The target is SpoVT-AbrB domain-containing protein, a bacterial protein.

Target sequence: MSNIVVTSTGFRKFHAEINEGDNKDRRYDVTVPEELIRELKLTEDDLAKVVHQSFTFLLEREPTSSIMPQFSLDVISRYFPDYMETLRKRI

Starting antibody Fv, VH and VL, each chain numbered sequentially from its own first residue: VH: QVQLVQSGGEVKKPGASVKVSCKASGYTFTDYFMSWVRQAPGQGLEWMGWIYPDSGLTNYEQKFQGRVTMTTDTSTGTAYMELRSLTSDDTAVYYCARIFEDERRKGGINAFDVWGQGTTVTVSS VL: DIQLTQSPDSLAVSLGERATINCKSSQSFLLFPKNKNRLAWYQQKPGQPPKLLIYWASTRASGVPDRFSGSGSGTDFTLTISSLQAEDVAVYYCQQIGFTYFTFGGGTKVDIK

Predicted starting complex, target first:
């Protein structure tokens, strides 16, 4: 049901829009930190997919209303310790 | 042992601001989220928001957006909550609480395992 | 978005008898398959801060007596005190946990009959 659209807004910065179909559009601004890029051995071309997978990960665990409107992706691992392991398997 | 000690009670006039402190000891301050919760007289618990001391990242309940600022001083292990534009509806006991994560179980933000003693803020004309 | 409704608002129970407190969620936690039973229970005695009793619906926090137990899933959760003691007179709150936003139930006052 959820449709996640990720667009670049600058150097390692992304806008995510999540549409749940019933007039509930949620917008988020995220940064992909260098530490995460280094640990997962990502290129700049990988980052939009990583953002998309990060929101997929979050929606398995919490409603859109619980997701912060602005954050760096590394904060997810502090909420959910299995985040990095899960990303490695899905990327 | 893990302890959260809060600043003393305050009496404020409508329109003023209050800044409550919460001194943590007995654990690595930057490893845990800190939450703020208030309780009006005779009422239940109301979550206000949290701060992650390592990054300064905050997340505020919508009701408090624009009126609350949560900060930390990592050199002293102290969290702060400032609430602005006070009204009589803000009269409450304010608690800081550490968000605990059980290392034996994988998964998200857990419960509030350690609470400060509370700070009474009274807003009266 | 998630609201928690506790019932009853208050109850009186004889010493040594069973007390049962219910918490109902406006959304099923089963909608979040990787974060299902993220509910906590707290005890608050007069003039004191809340104390964590149960997290993840059924896990007792350290130092909590085994007469306290939690159960439930989906929308319906229960705190049970199997044999009420005098020191259990308090208000009990449920709380949704494991989300980045938190919601408390309205509380249930437990007294001795």
């Amino acid at each position: 049901m959820s449709n996640i659209v990720v667009t670049s807004t600058g150097f390692r910065k992304f806008h995510a829009e999540i549409n749940e179909g019933d007039n509930k559009d949620r917008r988020y601004d995220v940064t992909v930190p260098e530490e995460l890029i280094r640990e997962l051995k990502l290129t700049e071309d990988d980052l939009a997919k990583v953002v998309h997978q990060s929101f997929t990960f979050l929606l398995e665990r919490e409603p859109t209303s619980s997701i912060m409107p602005q954050f760096s992706l590394d904060v997810i691992s502090r909420y959910f310790p299995d985040y990095m392991e899960t990303l490695r398997k899905r990327i | 042992q893990v302890q959260l000690v809060q600043s003393g009670g305050e009496v404020k006039k409508p329109g003023a601001s209050v800044k409550v402190s919460c001194k943590a000891s007995g654990y690595t301050f930057t490893d845990y989220f800190m939450s703020w919760v208030r309780q009006a007289p005779g009422q239940g618990l109301e979550w206000m928001g949290w701060i992650y001391p390592d990054s300064g990242l905050t997340n505020y309940e919508q009701k408090f957006q624009g009126r609350v600022t949560m900060t930390t001083d990592t050199s002293t292990g102290t969290a702060y909550m400032e609430l602005r534009s006070l009204t009589s509806d803000d009269t409450a006991v304010y608690y800081c609480a550490r968000i605990f994560e059980d290392e034996r179980r994988k998964g998200g933000i857990n419960a509030f395992d350690v609470w400060g003693q509370g700070t009474t803020v009274t807003v009266s004309s | 978005d998630i609201q928690l409704t506790q019932s009853p608002d208050s109850l009186a129970v004889s010493l040594g008898e069973r007390a049962t407190i219910n918490c109902k969620s406006s959304q099923s936690f089963l909608l979040f398959p990787k974060n299902k039973n993220r509910l906590a229970w707290y005890q608050q005695k007069p003039g004191q801060p809340p104390k964590l009793l149960i997290y993840w619906a059924s896990t007792r926090a350290s130092g909590v007596p085994d007469r306290f137990s939690g159960s439930g899933s989906g929308t319906d959760f229960t705190l049970t005190i199997s044999s009420l003691q005098a020191e259990d007179v308090a208000v009990y709150y449920c709380q949704q946990i494991g989300f980045t936003y938190f919601t408390f139930g309205g509380g249930t006052k437990v007294d001795i009959k």

Nobody has measured any of this: the structures and the binding outcomes below are all computed predictions.

The first round makes two mutations, VH Phe112 to Met and VL Gly98 to His. Phe112 sits in CDR-H3 and has no lasting contact with the target. Gly98, in CDR-L3, only grazes the target's Phe80. Toward the target, the double variant is predicted to be the weaker binder, so the baseline stays as it was. The model offers no pose reliable enough to show what Met112 or His98 touches, and the old contacts are too thin to explain the loss.

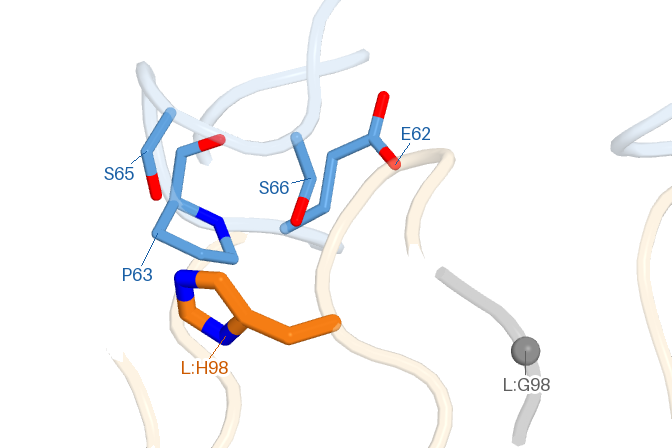
VL Gly98 to His laid onto the earlier design's pose, with the old residue gray, the new side chain orange and target Glu62, Pro63, Ser65 and Ser66 blue. In every panel, a dashed line is a polar contact in that particular model; a bond that most other predictions lack is treated as absent in the text.

The next round pairs VH Phe33 to Leu with VH Gly108 to Asp. Phe33, in CDR-H1, lies against the target's Arg78 and Tyr79. Gly108, in CDR-H3, lightly brushes target Tyr79, Phe80 and Pro81. Taken together, the two mutations are predicted to disfavor binding, and neither is kept. The new contacts can't be read with confidence. Leucine lacks the aromatic ring that phenylalanine offers Arg78 and Tyr79, and aspartate brings a charge to a mostly nonpolar patch; either could plausibly hurt.

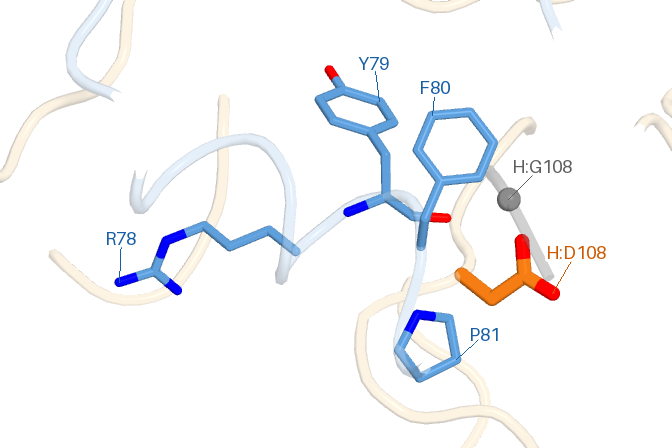
VH Gly108 to Asp beside target Arg78, Tyr79, Phe80 and Pro81.

Now VH Asn59 to Gln and VL Pro33 to His. Asn59, in CDR-H2, rests on the target's Met68, while Pro33, in CDR-L1, sits against target Glu60. This variant is expected to lose affinity for the target, and the baseline is unchanged. No dependable pose comes with it. One possible reason is size: both replacements are bulkier or longer than what they replace, at spots already in contact.

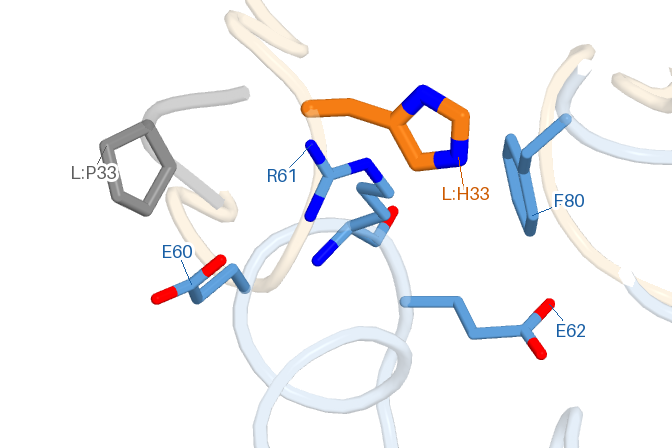
VL Pro33 to His laid onto the earlier design's pose, near target Glu60, Arg61, Glu62 and Phe80.

VL Pro33 comes up again, this time as Thr, together with VH Asp31 to Ser. Pro33 still leans on target Glu60. Asp31, in CDR-H1, makes a hydrogen bond to target Arg78 through its backbone, not its side chain. With both mutations in place, binding to the target is predicted to be weaker than for the baseline, which stands. The contacts of Ser31 and Thr33 are unresolved. Serine still has a backbone to offer, so the lost hydrogen bond can't be assumed; losing aspartate's negative charge near Arg78 is a plausible cost.

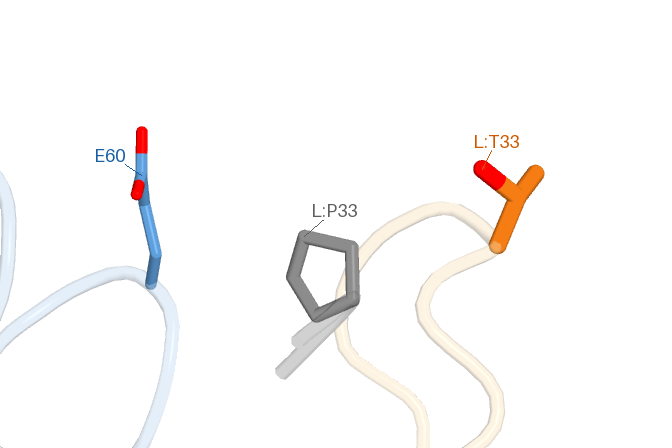
VL Pro33 to Thr laid onto the earlier design's pose, facing target Glu60.

In the following round, VH Gly108 becomes Glu and VL Phe32 becomes Trp. Gly108 has only its light touch on target Tyr79, Phe80 and Pro81. Phe32, in CDR-L1, does more, lying against target Arg61, Glu62 and Pro63. The model calls this variant the weaker binder toward the target, and the baseline holds. How the new residues sit is uncertain. Tryptophan keeps the aromatic character but is larger, so a poorer fit at that spot is one reading, alongside the new charge at 108.

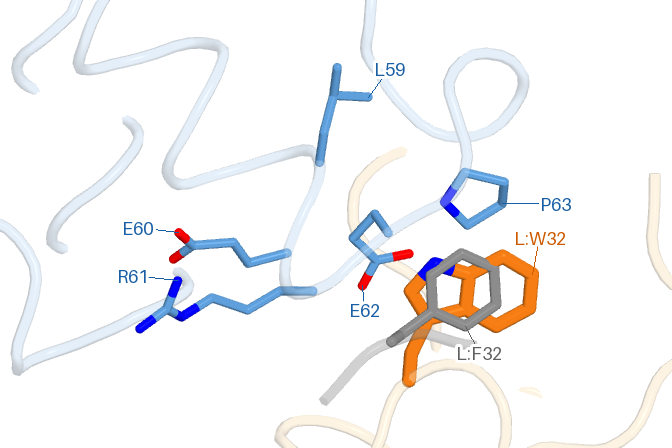
VL Phe32 to Trp among target Leu59, Glu60, Arg61, Glu62 and Pro63.

Next come VH Tyr52 to Glu and VH Lys106 to Leu. Tyr52, in CDR-H2, both hydrogen-bonds to and rests against target Arg78. Lys106, in CDR-H3, has no lasting target contact. As a pair, these mutations appear, by prediction, to disfavor binding, and the baseline keeps Tyr52 and Lys106. No pose is firm enough to say what replaces the old contacts. Glutamate could in principle attract Arg78, but it gives up tyrosine's aromatic surface, which may matter more here.

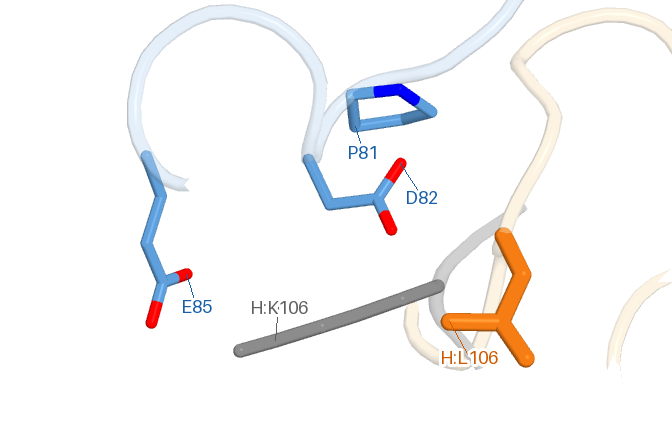
VH Lys106 to Leu laid onto the earlier design's pose, near target Pro81, Asp82 and Glu85.

Then VH Gly107 to Pro is combined with VL Lys34 to Gly. Gly107, in CDR-H3, just touches target Tyr79 and Pro81. Lys34, in CDR-L1, pairs backbone to backbone with target Glu60 and also lies against Glu60 and Arg61. The variant is predicted to lose affinity for the target, so neither mutation is carried forward. Its contacts remain unclear. Glycine has no side chain, so the positive charge beside acidic Glu60 disappears, a likely part of the cost.

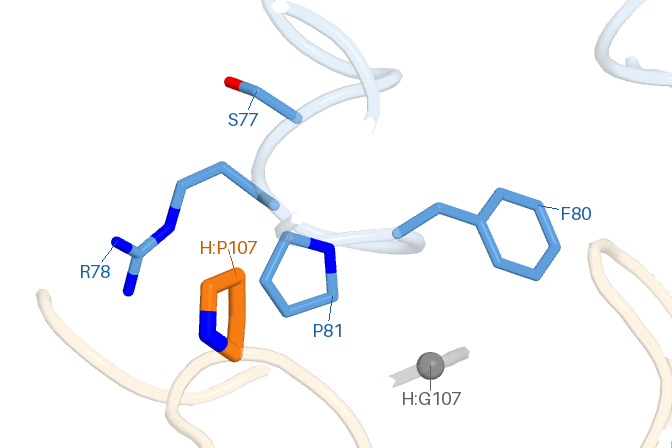
VH Gly107 to Pro laid onto the earlier design's pose, near target Ser77, Arg78, Phe80 and Pro81.

The next pair is VH Ile109 to Phe and VL Phe32 to Pro. Ile109, in CDR-H3, rests on target Tyr79; Phe32 covers target Arg61, Glu62 and Pro63. With these mutations in place, binding is predicted to be weaker than for the baseline, which again stays put. The pose is too uncertain to describe. Proline is smaller than phenylalanine and has no aromatic ring, so lost cover over that stretch is a reasonable guess.

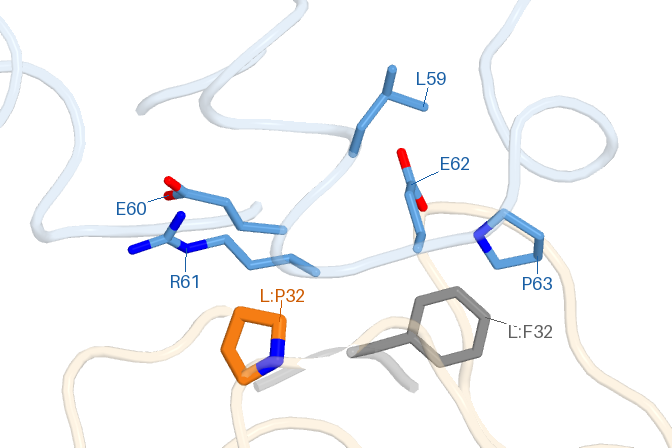
VL Phe32 to Pro laid onto the earlier design's pose, near target Leu59, Glu60, Arg61, Glu62 and Pro63.

Another round changes VH Tyr52 to Trp and brings back VL Gly98 to His. Tyr52 has its hydrogen bond and surface contact with target Arg78; Gly98 still only skims target Phe80. Toward the target, this variant is predicted to be the stronger binder. Both mutations are carried forward into a new baseline. Trp52 lies against target Asp74 and Arg78, and His98 now reaches target Ser66. Elsewhere, VH Ile109 gains a backbone-to-backbone hydrogen bond and surface contact with Arg78, and VL Phe29 meets Pro63, while VH Leu57 leaves Met68 and VL Asn35 no longer rests on Arg61. Histidine supplies a side chain where glycine had none, which may help, but the pair doesn't say which mutation matters.

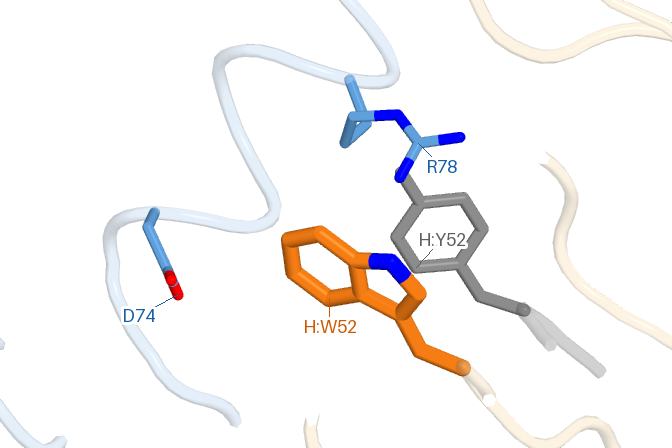
VH Tyr52 to Trp beside target Asp74 and Arg78.

On that new baseline, VH Asp31 to Ser returns alongside VH Trp50 to Tyr. Asp31 holds its backbone hydrogen bond to target Arg78. Trp50, in CDR-H2, makes slight contact with target Val75 and Tyr79. Taken together, these mutations appear to disfavor binding strongly, by the model's estimate, and both are dropped. No trustworthy contacts are available for the variant. Tyrosine is smaller than tryptophan and serine lacks aspartate's charge, but neither fact clearly accounts for so large a drop.

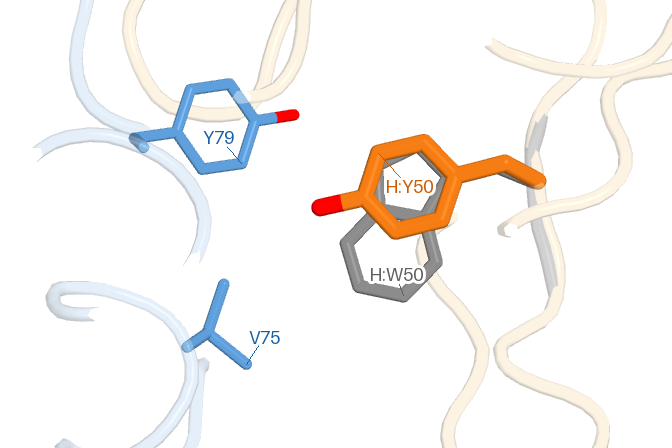
VH Trp50 to Tyr laid onto the earlier design's pose, near target Val75 and Tyr79.

VH position 52 changes again, Trp to Asp, now with VL Phe102 to His. Trp52 lies against target Asp74 and Arg78, and Phe102, in CDR-L3, lightly touches target Tyr79. The variant is predicted to gain affinity for the target, so Asp52 and His102 join His98 in the baseline. Asp52 itself only skims Arg78, whereas His102 hydrogen-bonds to Tyr79. VH Trp50 also gains a hydrogen bond to Tyr79, and the VL Phe99 backbone gains one to Glu62; VL Tyr101 loses its hydrogen bond to the backbone of Ser65. Histidine's polar ring can hydrogen-bond where phenylalanine's can't, a plausible contribution, though the gain isn't isolated to either mutation.

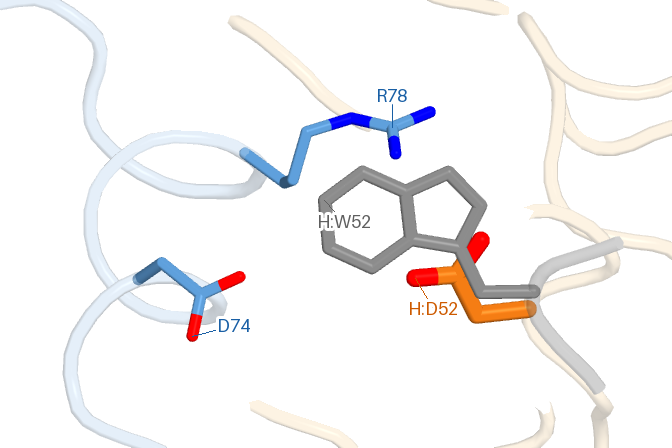
VH Trp52 to Asp beside target Asp74 and Arg78.

The next variant has VH Phe112 to Met, seen before, and VL Phe32 to Ser. Phe112 still lacks a lasting contact. Phe32 now spans target Glu60, Arg61, Glu62 and Pro63. With both in place, binding to the target is predicted to be far weaker than for the baseline, which is kept. Met112 touches nothing steadily either, and Ser32 merely grazes Glu60. VH Trp50 moves onto Tyr79 and leaves Met68, VH Leu57 gains Val75, VH Asp31 loses its backbone bond to Arg78, and VL Lys34 comes off Glu60. Serine is too small to replace phenylalanine's surface, which probably contributes.

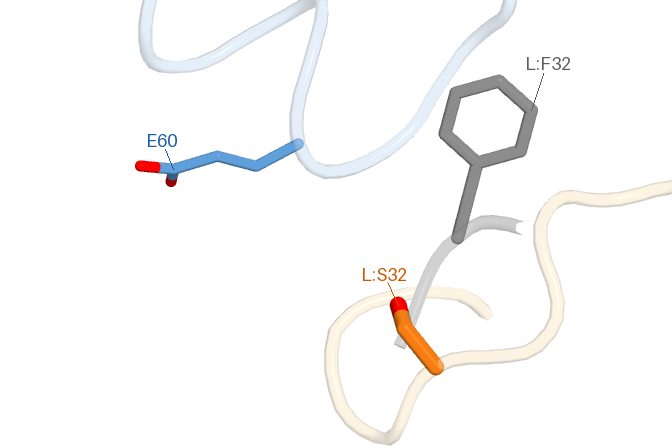
VL Phe32 to Ser, with the old binder laid onto the new pose, near target Glu60.

Two VL phenylalanines change next: Phe29 to Val and Phe99 to Leu. Phe29, in CDR-L1, has light contact with target Arg61, Glu62 and Pro63. Phe99, in CDR-L3, is buried among target Leu58, Glu62, Ile67, Phe71, Val75, Ile76, Tyr79 and Phe80, and its backbone hydrogen-bonds to Glu62. Toward the target, this is predicted to be much the weaker binder, and the baseline remains. The replacement contacts can't be trusted. Leucine is greasy too, but it lacks the aromatic ring, so it may fill that pocket less well.

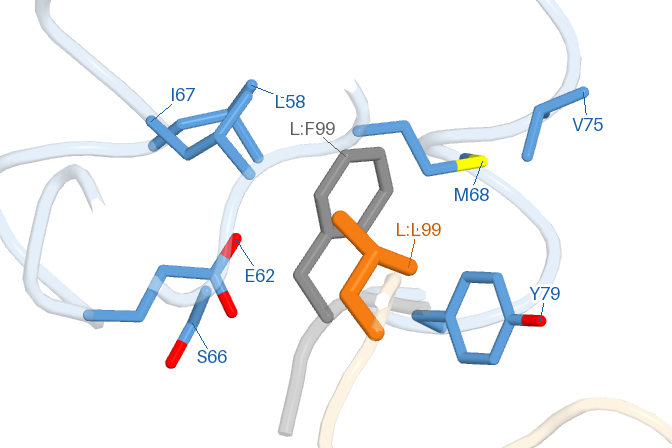
VL Phe99 to Leu among target Leu58, Glu62, Ser66, Ile67, Met68, Val75 and Tyr79.

Then VL Phe32 to Ser reappears with VL Thr100 to Ser. Phe32 covers the same four target residues, Glu60 to Pro63. Thr100, in CDR-L3, rests on target Met68, hydrogen-bonds to that residue's backbone through its side chain, and uses its own backbone to bond Tyr79. Taken as a pair, the mutations are predicted to disfavor binding strongly, and neither is retained. Ser32 holds only Arg61, by surface contact and a hydrogen bond to its backbone. Ser100 shifts its hydrogen bonds to Ser66 while still touching Met68. VL Phe99 gains Met68 and a backbone bond to Tyr79 but leaves Phe80; VL Gln27 leaves Pro63 and His98 leaves Ser66. Smaller side chains at both positions probably cover less of the target.

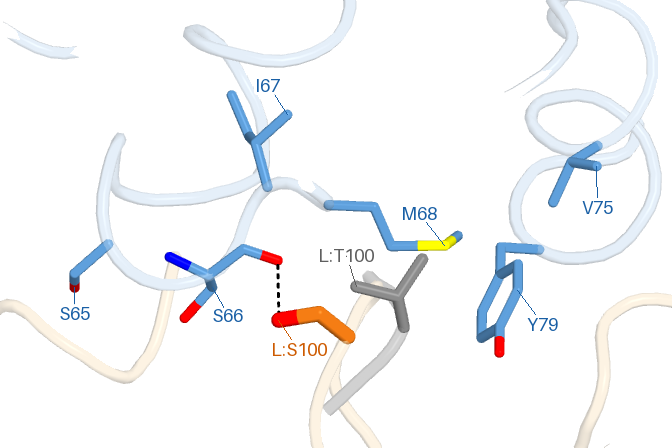
VL Thr100 to Ser near target Ser65, Ser66, Ile67, Met68, Val75 and Tyr79.

VL Phe99 to Leu is tried again, with VH Gly108 to Glu. Phe99 fills its pocket as before, and Gly108 brushes target Arg78, Tyr79 and Pro81. The variant is expected to lose a great deal of affinity for the target, so the baseline stands. This time the contacts are readable: Leu99 keeps only Ile67, Met68 and Tyr79, while Glu108 lies against Pro81. VL Thr100 gains Ser66, but VH Asp31 loses its backbone bond to Arg78 and VL Lys34 leaves Glu60. Leucine's smaller, nonaromatic side chain fits the shorter contact list, though Glu108 may share the blame.

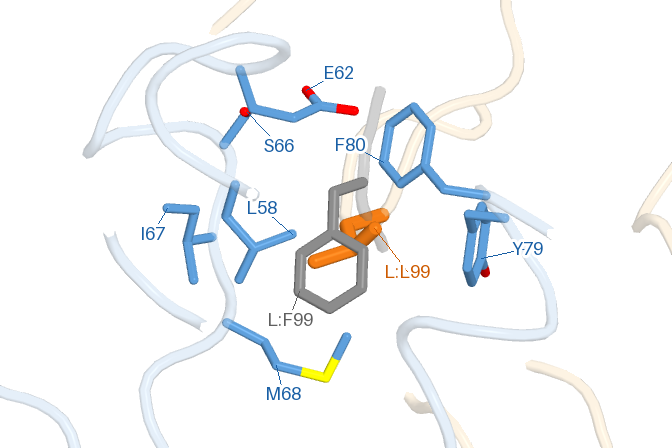
VL Phe99 to Leu near target Leu58, Glu62, Ser66, Ile67, Met68, Tyr79 and Phe80.

This round combines VH Glu101 to Arg with VL Thr100 to Val. Glu101, in CDR-H3, forms a salt bridge with target Arg78. Thr100 has its Met68 and Tyr79 contacts. With these mutations, binding to the target is predicted to be far weaker than for the baseline, and neither is adopted. No reliable pose shows the new contacts. Arginine puts positive charge opposite positive charge, and valine has no hydroxyl for a side-chain hydrogen bond, so both may well cost something.

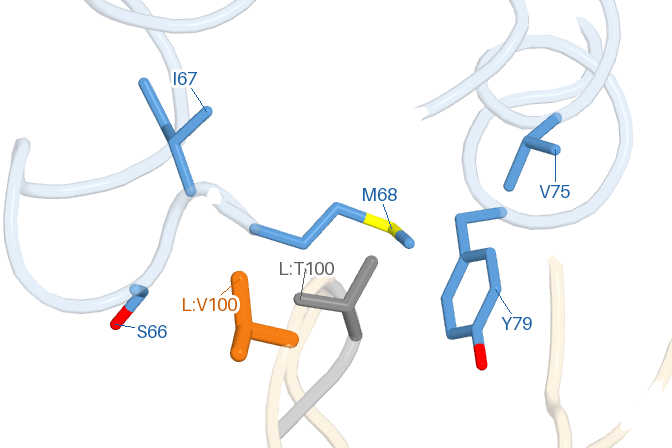
VL Thr100 to Val near target Ser66, Ile67, Met68, Val75 and Tyr79.

The best design overall is therefore the one carrying VH Asp52, VL His98 and VL His102, predicted to bind far better than the start, with moderate confidence in its modelled interface.

Final design: VH: QVQLVQSGGEVKKPGASVKVSCKASGYTFTDYFMSWVRQAPGQGLEWMGWIDPDSGLTNYEQKFQGRVTMTTDTSTGTAYMELRSLTSDDTAVYYCARIFEDERRKGGINAFDVWGQGTTVTVSS VL: DIQLTQSPDSLAVSLGERATINCKSSQSFLLFPKNKNRLAWYQQKPGQPPKLLIYWASTRASGVPDRFSGSGSGTDFTLTISSLQAEDVAVYYCQQIHFTYHTFGGGTKVDIK

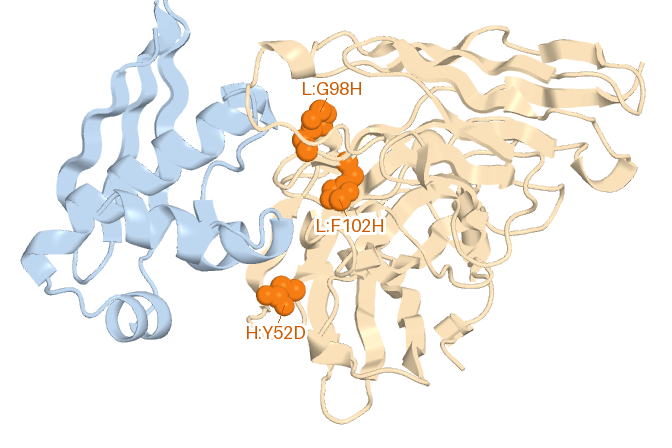
The whole final complex, with the target pale blue, the binder pale orange and the side chains that differ from the start shown as orange spheres.

So what does this target want? The predictions favor a large aromatic at VL 99, set in the greasy pocket formed by target residues including Leu58, Ile67, Phe71, Val75 and Tyr79; leucine there goes with a large predicted loss in two different pairings. They also favor phenylalanine at VL 32 over target Glu60 to Pro63, since Trp, Pro and Ser all appear in weaker variants, though never alone. At VL 100, threonine looks better than serine or valine, with the same caveat.

Around target Arg78, the model favors negative charge at VH 101 and keeping Asp31, whose modelled bond is through its backbone. VH 52 is subtler: Trp and then Asp arrive in improved pairs, while Glu sits in a weaker one, so acidity alone isn't the rule. Histidines at VL 98 and 102 suit the final context, reaching Ser66 and Tyr79, but His98 also appears in a weaker pair, so its benefit may depend on its partners.

As for what to avoid, the predictions count against acidic residues at VH 108, beside Tyr79 and Pro81, and against His or Thr in place of VL Pro33. Keeping VL Lys34 near Glu60 and VH Trp50 near Met68, Val75 and Tyr79 also looks sensible. Because every round changes two residues at once, treat each of these as a lead to test singly, not a settled rule.